The surface of this alphaproteobacterial acyl-CoA thioesterase that the binder covers has two characters: a stretch of strand and loop bearing aliphatic side chains, and a neighbouring helix bearing acidic ones. The binder is a nanobody, and both chains are numbered sequentially, without an antibody scheme. All structures and effects on binding described here are computed predictions, not measurements.

Target sequence: MVKNWIEVYRSIVLPSHCDHLGHMNVRYYAQHFDDGGFQMWDLIGIKQKDLKKGNMGTVVANISIDFINEIKAGQLILIKGGWTNIGKKSATHEQRLFETDSNTLCAKQTTVEVYFDMKKRKPAVFPEDIKNKVKSNLLPSTLL

Starting nanobody: EVQLVESGGGLVQAGGSLRLSCVASGITISGNQVAWYRQPPGNERDWVATIYGKVTAYADSVKGRFTVSRDNAKNTLYLQMNSLEPEDTATYYCWDQDARIWGQGTLVTVSS

Here is the predicted structure of the unmutated complex.
């Protein structure tokens, strides 16, 4: 099955999210991408609460955000996400944020998450079932 | 435990109306961004409507027919669905974005 970008977050931009020029503040980009990142795992069948029961989790090791177009109060935004890489202890996904009326790309975030042993407080190797779920959901290079 | 429980689904003829409810427990939804999604049989989950504060937004396919609202005293999200079409047949889910939790869903079937 060929994987594609999938909706991970949708929001209405409130005036309180914006600076004095009416543009969405950088902190709300980060908040929206973080919420979408949580959905990245859930949508491939990996529940954070189940990992927690096994004293495991995922933690963000790196984020990189590109700001492309401004977002204003009253706009509706949509974030689409896709998995781009899987390693022994880490997985990478990208999220793309659109303004929905014009379908304009406004920002994108690359995120590296690390599988983490909460008891030992150290990175850990993904179990094969988790690694395979990410691997089977990787975007083809033609969509990057 | 935090829960969202949808109700009000059922079988309705085209042109009819239904009102869905989503009752929250374990959290207060009044300040949260909450939404309705739907999953037609054999398809992906589609966004329907969102309410955040006093602001609402709707998918183009439901604008003018569906109304999302919230009763803070009852901790309940509503979806009023009018002029229903067979294409509205789906399982409807409520989503609290801040709490990151889905409801169990309620089935709506619209017959022609």
């Amino acid at each position: 099955m060929v994987k594609n970008w999938i909706e991970v977050y949708r929001s209405i931009v409130l005036p309180s999210h914006c600076d004095h020029l009416g543009h969405m503040n950088v902190r709300y980009y980060a908040q929206h991408f973080d919420d979408g990142g949580f959905q990245m795992w859930d949508l491939i069948g990996i529940k954070q609460k189940d990992l927690k029961k096994g004293n495991m989790g995922t933690v963000v090791a790196n984020i990189s955000i590109d700001f492309i177009n401004e977002i204003k109060a009253g706009q509706l935004i949509l974030i689409k996400g896709g998995w781009t890489n899987i390693g022994k202890k880490s997985a990478t996904h990208e999220q793309r944020l659109f303004e929905t009326d014009s379908n304009t790309l406004c920002a994108k975030q690359t995120t590296v998450e690390v599988y983490f042993d909460m008891k030992k407080r150290k990175p850990a190797v993904f179990p094969e079932d988790i690694k395979n779920k990410v691997k089977s959901n990787l975007l083809p290079s033609t969509l990057l | 435990e935090v829960q969202l429980v949808e109700s009000g689904g059922g079988l309705v003829q085209a042109g009819g109306s239904l009102r869905l409810s989503c009752v929250a427990s374990g959290i207060t939804i009044s300040g949260n961004q909450v939404a309705w999604y739907r999953q037609p049989p054999g398809n992906e989950r589609d966004w329907v409507a969102t309410i955040y504060g006093k602001v609402t937004a709707y998918a183009d396919s439901v604008k003018g027919r569906f109304t999302v609202s919230r009763d803070n005293a009852k901790n309940t999200l509503y979806l009023q669905m009018n002029s229903l079409e067979p294409e509205d047949t789906a399982t409807y889910y409520c989503w609290d974005q801040d709490a990151r939790i889905w409801g169990q869903g309620t089935l709506v079937t619209v017959s022609s």

Initially, the nanobody's CDR2 lies over target Ile12, Leu14 and Leu76, while CDR3 reaches target Tyr9, Asp34 and Asp35. Binder Gln33, Tyr37 and Trp47 add contacts along the strand. Each mutant is built on and compared with the reference, meaning the best design so far.

## Mutant 1: Y52P

Tyr52 in CDR2 rests against target Leu14 and His17. For the Y52P variant, predicted affinity falls relative to the reference. No reliable binding pose emerges; proline may constrain the loop's backbone unfavourably.

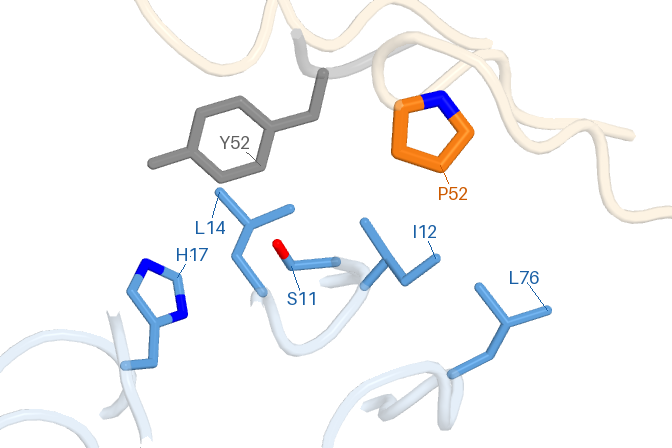
Y52P near target Ile12, Leu14 and His17, with the old side chain gray, the new one orange and target residues blue. In every panel, a dashed line is a polar contact in that particular model; only those that persist from model to model count as bonds in the text.

## Mutant 2: R100N

Arg100 in CDR3 forms salt bridges with target Asp34 and Asp35 and lies against Phe38. Modelled binding with R100N worsens. The nanobody has no dependable placement, plausibly because short, neutral asparagine cannot replace the ion pairs.

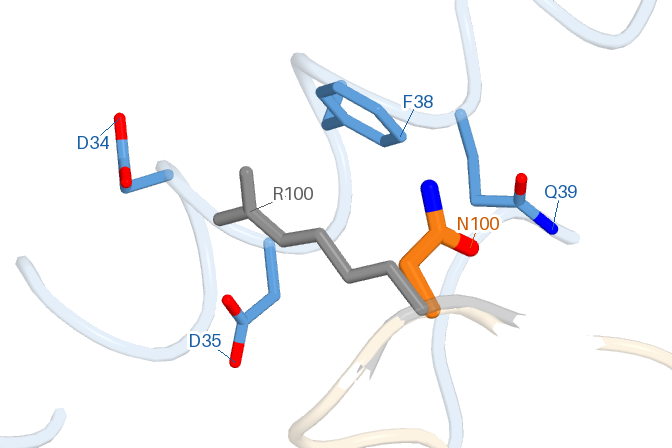
R100N, overlaid on the reference pose, beside target Asp34, Asp35 and Phe38.

## Mutant 3: R100K

Lysine now replaces the same salt-bridging arginine. Where R100K is made, expected affinity slips, and the pose is again uncertain. Charge alone seems insufficient: arginine's broad guanidinium group may be better shaped to engage adjacent carboxylates.

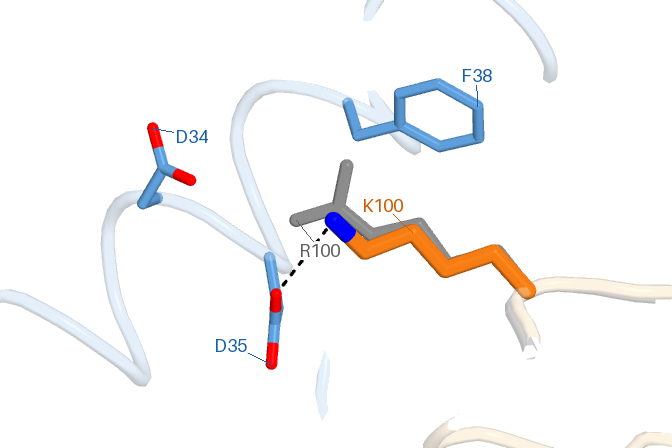
R100K beside target Asp34, Asp35 and Phe38.

## Mutant 4: V55I/A57G/Q97N

In CDR2, Val55 contacts target Ile12 and Leu14, and Ala57 contacts target Ile12 and Leu76. Gln97 in CDR3 hydrogen-bonds to target Tyr9 and the Arg10 backbone. For V55I/A57G/Q97N, predicted affinity rises, and this mutant becomes the reference.

Asn97 packs against and hydrogen-bonds to target Tyr9 and Asp35. Ile55 retains only target Ile12, which Gly57 grazes, and binder Gln33 and Tyr37 lose hydrogen bonds. The new link to the acidic helix may outweigh these losses, but no single mutation can be credited.

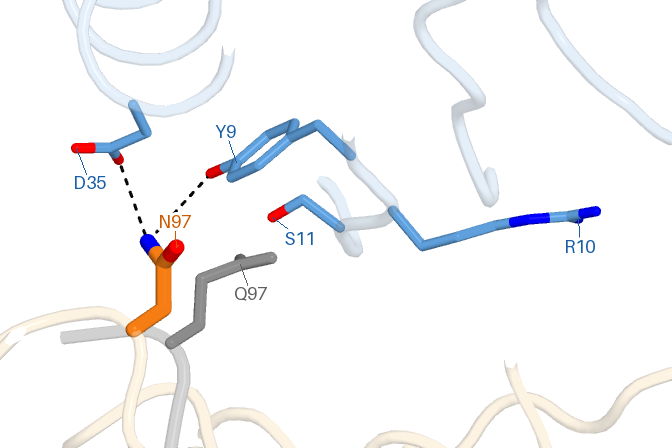
Q97N among target Tyr9, Arg10, Ser11 and Asp35.

## Mutant 5: T50V/G53E/G57N

Within CDR2, Thr50 leans on target Ile12, Gly57 brushes it, and Gly53 has no steady partner. Computed binding with T50V/G53E/G57N worsens sharply. Without a credible pose, contacts cannot show which mutation is responsible.

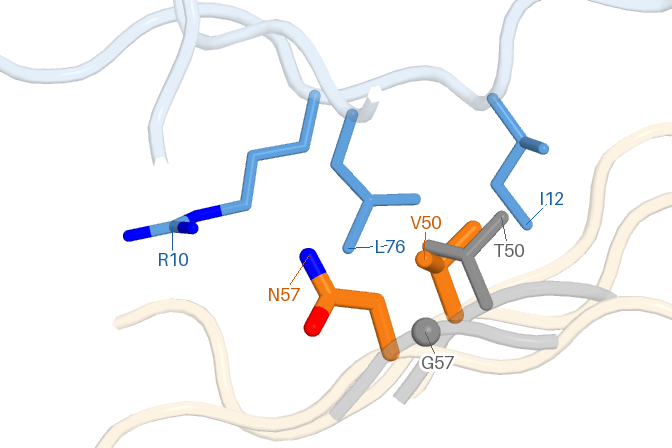
G57N and T50V near target Arg10, Ile12 and Leu76.

## Mutant 6: I55L

Binder Ile55 touches only target Ile12. Where I55L is made, predicted affinity climbs steeply, and the mutation is carried into a new reference. Leu55 spans target Ile12 and Leu14. Moving the branch point one carbon from the backbone probably lets the same nonpolar volume fit this patch more closely.

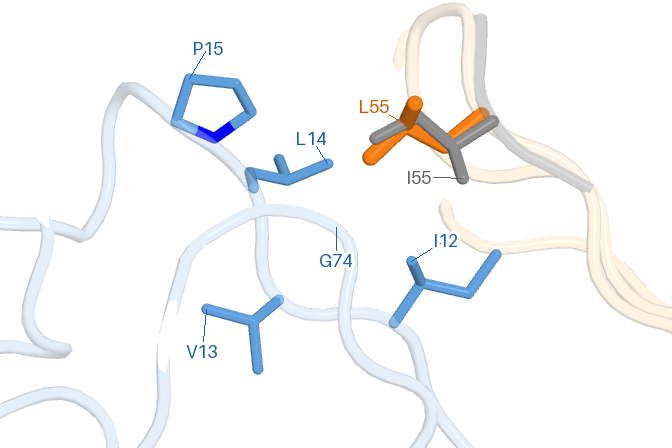
I55L beside target Ile12, Leu14 and Pro15.

## Mutant 7: G57L

Binder Gly57 makes glancing contact with target Ile12 and Leu76. For the G57L variant, expected affinity falls far below the reference.

Leu57 packs against both, and binder Tyr37 regains its hydrogen bond to target Glu7. However, binder Thr50 loses target Ile12, binder Tyr52 loses target His17, and binder Gln33 shifts partners. The added bulk appears to displace the nanobody.

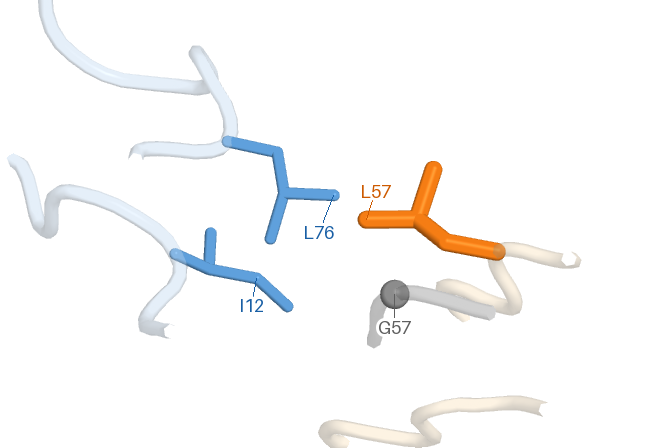
G57L with target Ile12 and Leu76.

## Mutant 8: L55T/G57A/N97E

Binder Leu55 and Gly57 face the aliphatic patch, while Asn97 hydrogen-bonds to target Asp35. Modelled binding with L55T/G57A/N97E worsens greatly, leaving no trustworthy pose. Threonine offers less nonpolar surface and glutamate may repel the aspartate, though these effects are not separated.

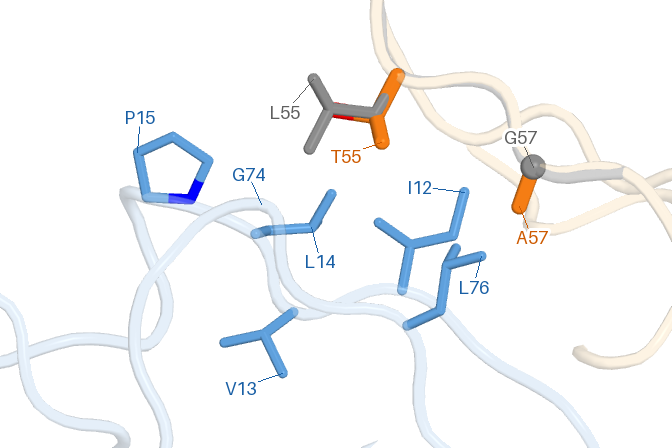
L55T and G57A, overlaid on the reference pose, near target Ile12, Leu14 and Leu76.

## Mutant 9: Y52F/L55I/G57T

Binder Tyr52 and Leu55 share target Ile12 and Leu14, with Gly57 at the patch's edge. Where Y52F/L55I/G57T is made, predicted affinity drops steeply, and the placement is unresolved. This fits the earlier preferences for leucine at 55 and little bulk at 57; the effect of removing tyrosine's hydroxyl remains unknown.

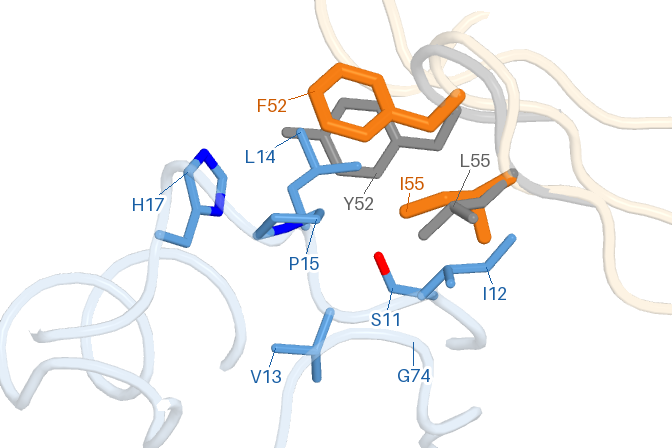
Y52F and L55I, superimposed on the reference pose, near target Ile12, Leu14 and His17.

## Mutant 10: W95Q

Trp95 in CDR3 only skims target Phe38 and Gln39. For the W95Q variant, computed affinity falls sharply, with no convincing complex. Such light contacts hardly explain the loss; the indole may instead support the shape of CDR3.

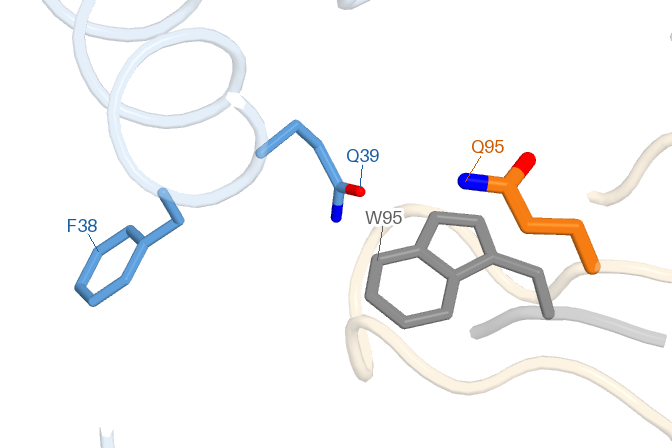
W95Q beside target Phe38 and Gln39.

## Mutant 11: L55I/T56I/N97E

Binder Leu55 covers target Ile12 and Leu14, its neighbour Thr56 grazes target Ile12 and Leu76, and binder Asn97 bonds to target Asp35. Predicted binding with L55I/T56I/N97E worsens greatly, and no pose is well supported. Reversing I55L probably contributes, as may placing one carboxylate near another.

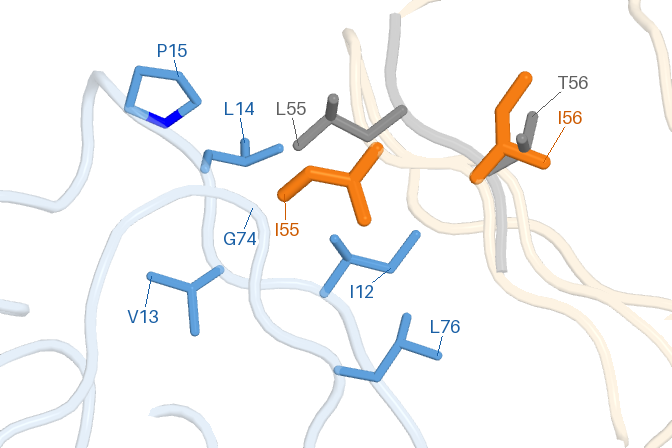
L55I and T56I, overlaid on the reference pose, near target Ile12, Leu14 and Leu76.

## Mutant 12: Y52W/G53S/R100W

Binder Tyr52 and, faintly, Gly53 touch target Leu14, while binder Arg100 pairs with the aspartates. Where Y52W/G53S/R100W is made, expected affinity plunges, and the binding geometry is uncertain. Tryptophan cannot form salt bridges, and the enlarged CDR2 residues may add crowding.

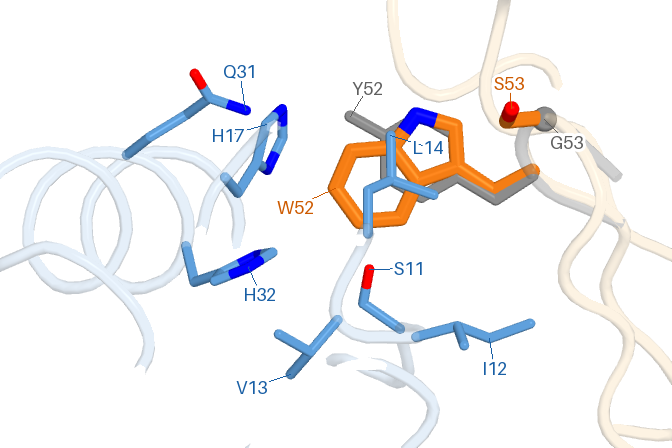
Y52W and G53S, superimposed on the reference pose, near target Leu14, His17 and Gln31.

## Mutant 13: W95V

Valine replaces binder Trp95, which lies lightly against target Phe38 and Gln39. For the W95V variant, predicted affinity falls a long way.

Val95 has no steady target contact. Binder Asn97 loses its hydrogen bond to target Asp35, which binder Asp98 now approaches with a like charge, and binder Leu55 leaves target Leu14. These scattered changes suggest that tryptophan helps organise the interface.

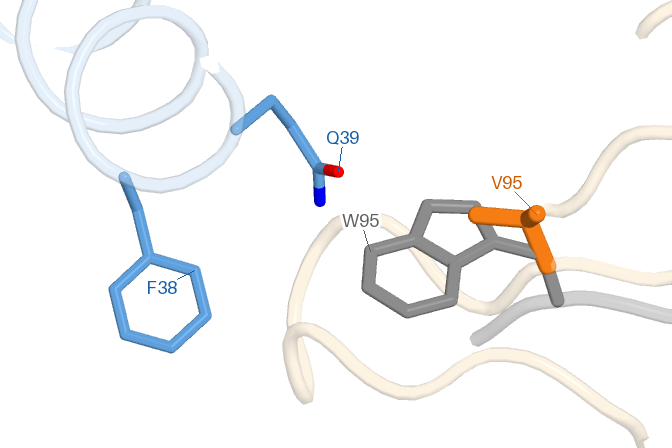
W95V beside target Phe38 and Gln39.

## Mutant 14: L55F

Binder Leu55 bridges target Ile12 and Leu14. Modelled binding with L55F worsens. The ring keeps target Ile12 but trades Leu14 for Pro15 and Gly74, while binder Trp47 gains target Leu76. Shape seems to matter more here than nonpolar size.

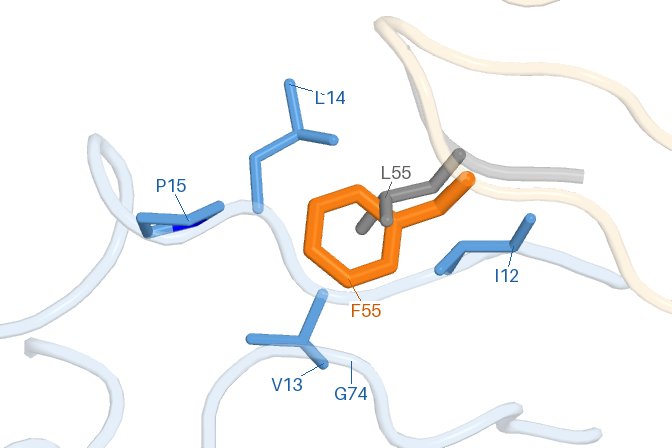
L55F among target Ile12, Leu14, Pro15 and Gly74.

## Mutant 15: Y52L/L55I/R100K

Binder Tyr52 and Leu55 sit on the aliphatic patch, and Arg100 on the acidic helix. Where Y52L/L55I/R100K is made, computed affinity drops heavily, without a reliable pose. Ile55 and Lys100 are each disfavoured in single comparisons, so the loss says little about Leu52.

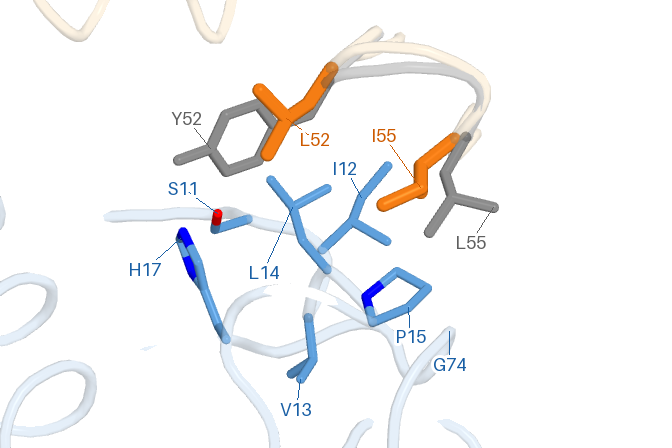
L55I and Y52L, overlaid on the reference pose, near target Ile12, Leu14 and His17.

## Mutant 16: G53L

Gly53 in CDR2 just reaches target Leu14. For the G53L variant, predicted affinity falls steeply. Leu53 packs against that leucine, but binder Leu55 no longer does. The two side chains may compete for one surface, or the loop may need glycine's backbone freedom.

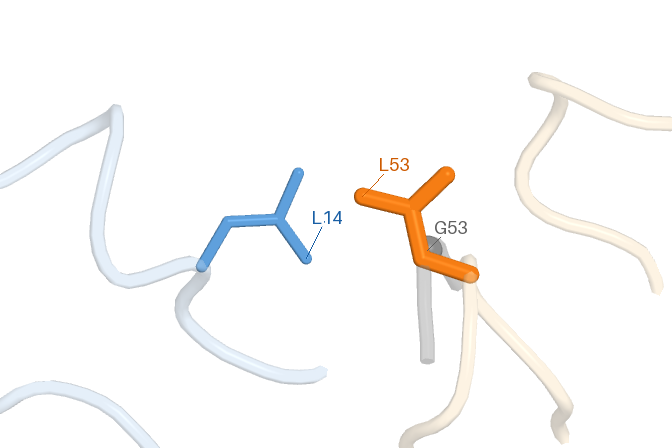
G53L beside target Leu14.

## Mutant 17: Y52V

Binder Tyr52 contacts target Ile12, Leu14 and His17. Modelled binding with Y52V roughly holds, and the reference is kept.

Val52 retains target Ile12 and Leu14 but loses His17. Elsewhere in the binder, Trp95 and Asn97 gain packing on the helix, Gln33 trades a packing contact for a hydrogen bond, and Thr50 leaves target Ile12. The aromatic ring thus appears dispensable, consistent with proline's penalty arising from the backbone.

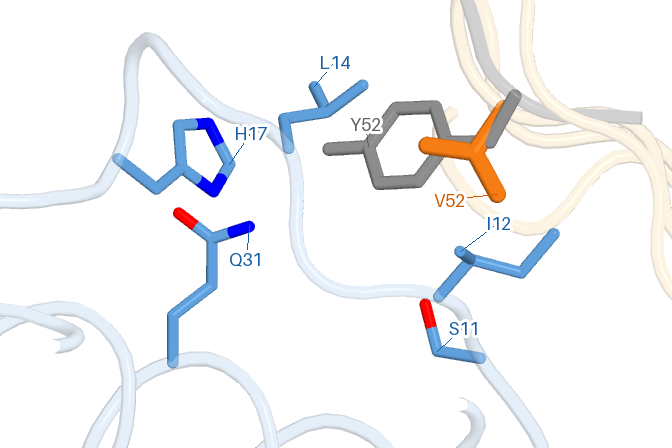
Y52V near target Ile12, Leu14 and His17.

## What the target asks of a binder

The best design overall is mutant 6, which differs from the start by V55L/A57G/Q97N. It is predicted to bind far better than the starting nanobody, with moderate confidence in its modelled interface.

Final nanobody: EVQLVESGGGLVQAGGSLRLSCVASGITISGNQVAWYRQPPGNERDWVATIYGKLTGYADSVKGRFTVSRDNAKNTLYLQMNSLEPEDTATYYCWDNDARIWGQGTLVTVSS

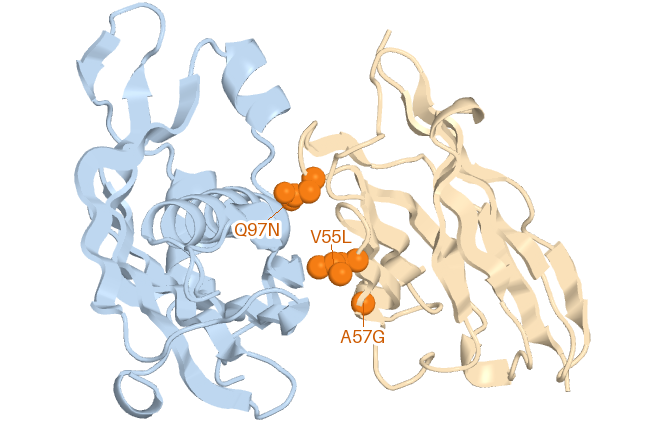
The final complex, with the target pale blue, the binder pale orange and side chains that differ from the start as orange spheres.

The predictions favor a binder that engages both the aliphatic patch and the acidic helix. Over target Ile12 and Leu14, they prefer leucine at binder position 55 and accept tyrosine or valine at 52. At target Asp34 and Asp35, they prefer arginine at 100, probably assisted by a neutral hydrogen-bond donor at 97, although Asn97 is never tested alone. Binder Trp95 is favored despite its slight contacts. Binder Gln33, Trp47 and Thr50 complete the interface, but their individual importance is untested.

The predictions argue against filling binder positions 53 and 57 with bulky side chains in place of glycine, and against proline at 52, isoleucine or phenylalanine at 55, and even lysine at 100. Acidic groups near the target's aspartates are probably also best avoided. On this surface, a new contact can cost more in predicted affinity than it gains if it displaces existing ones.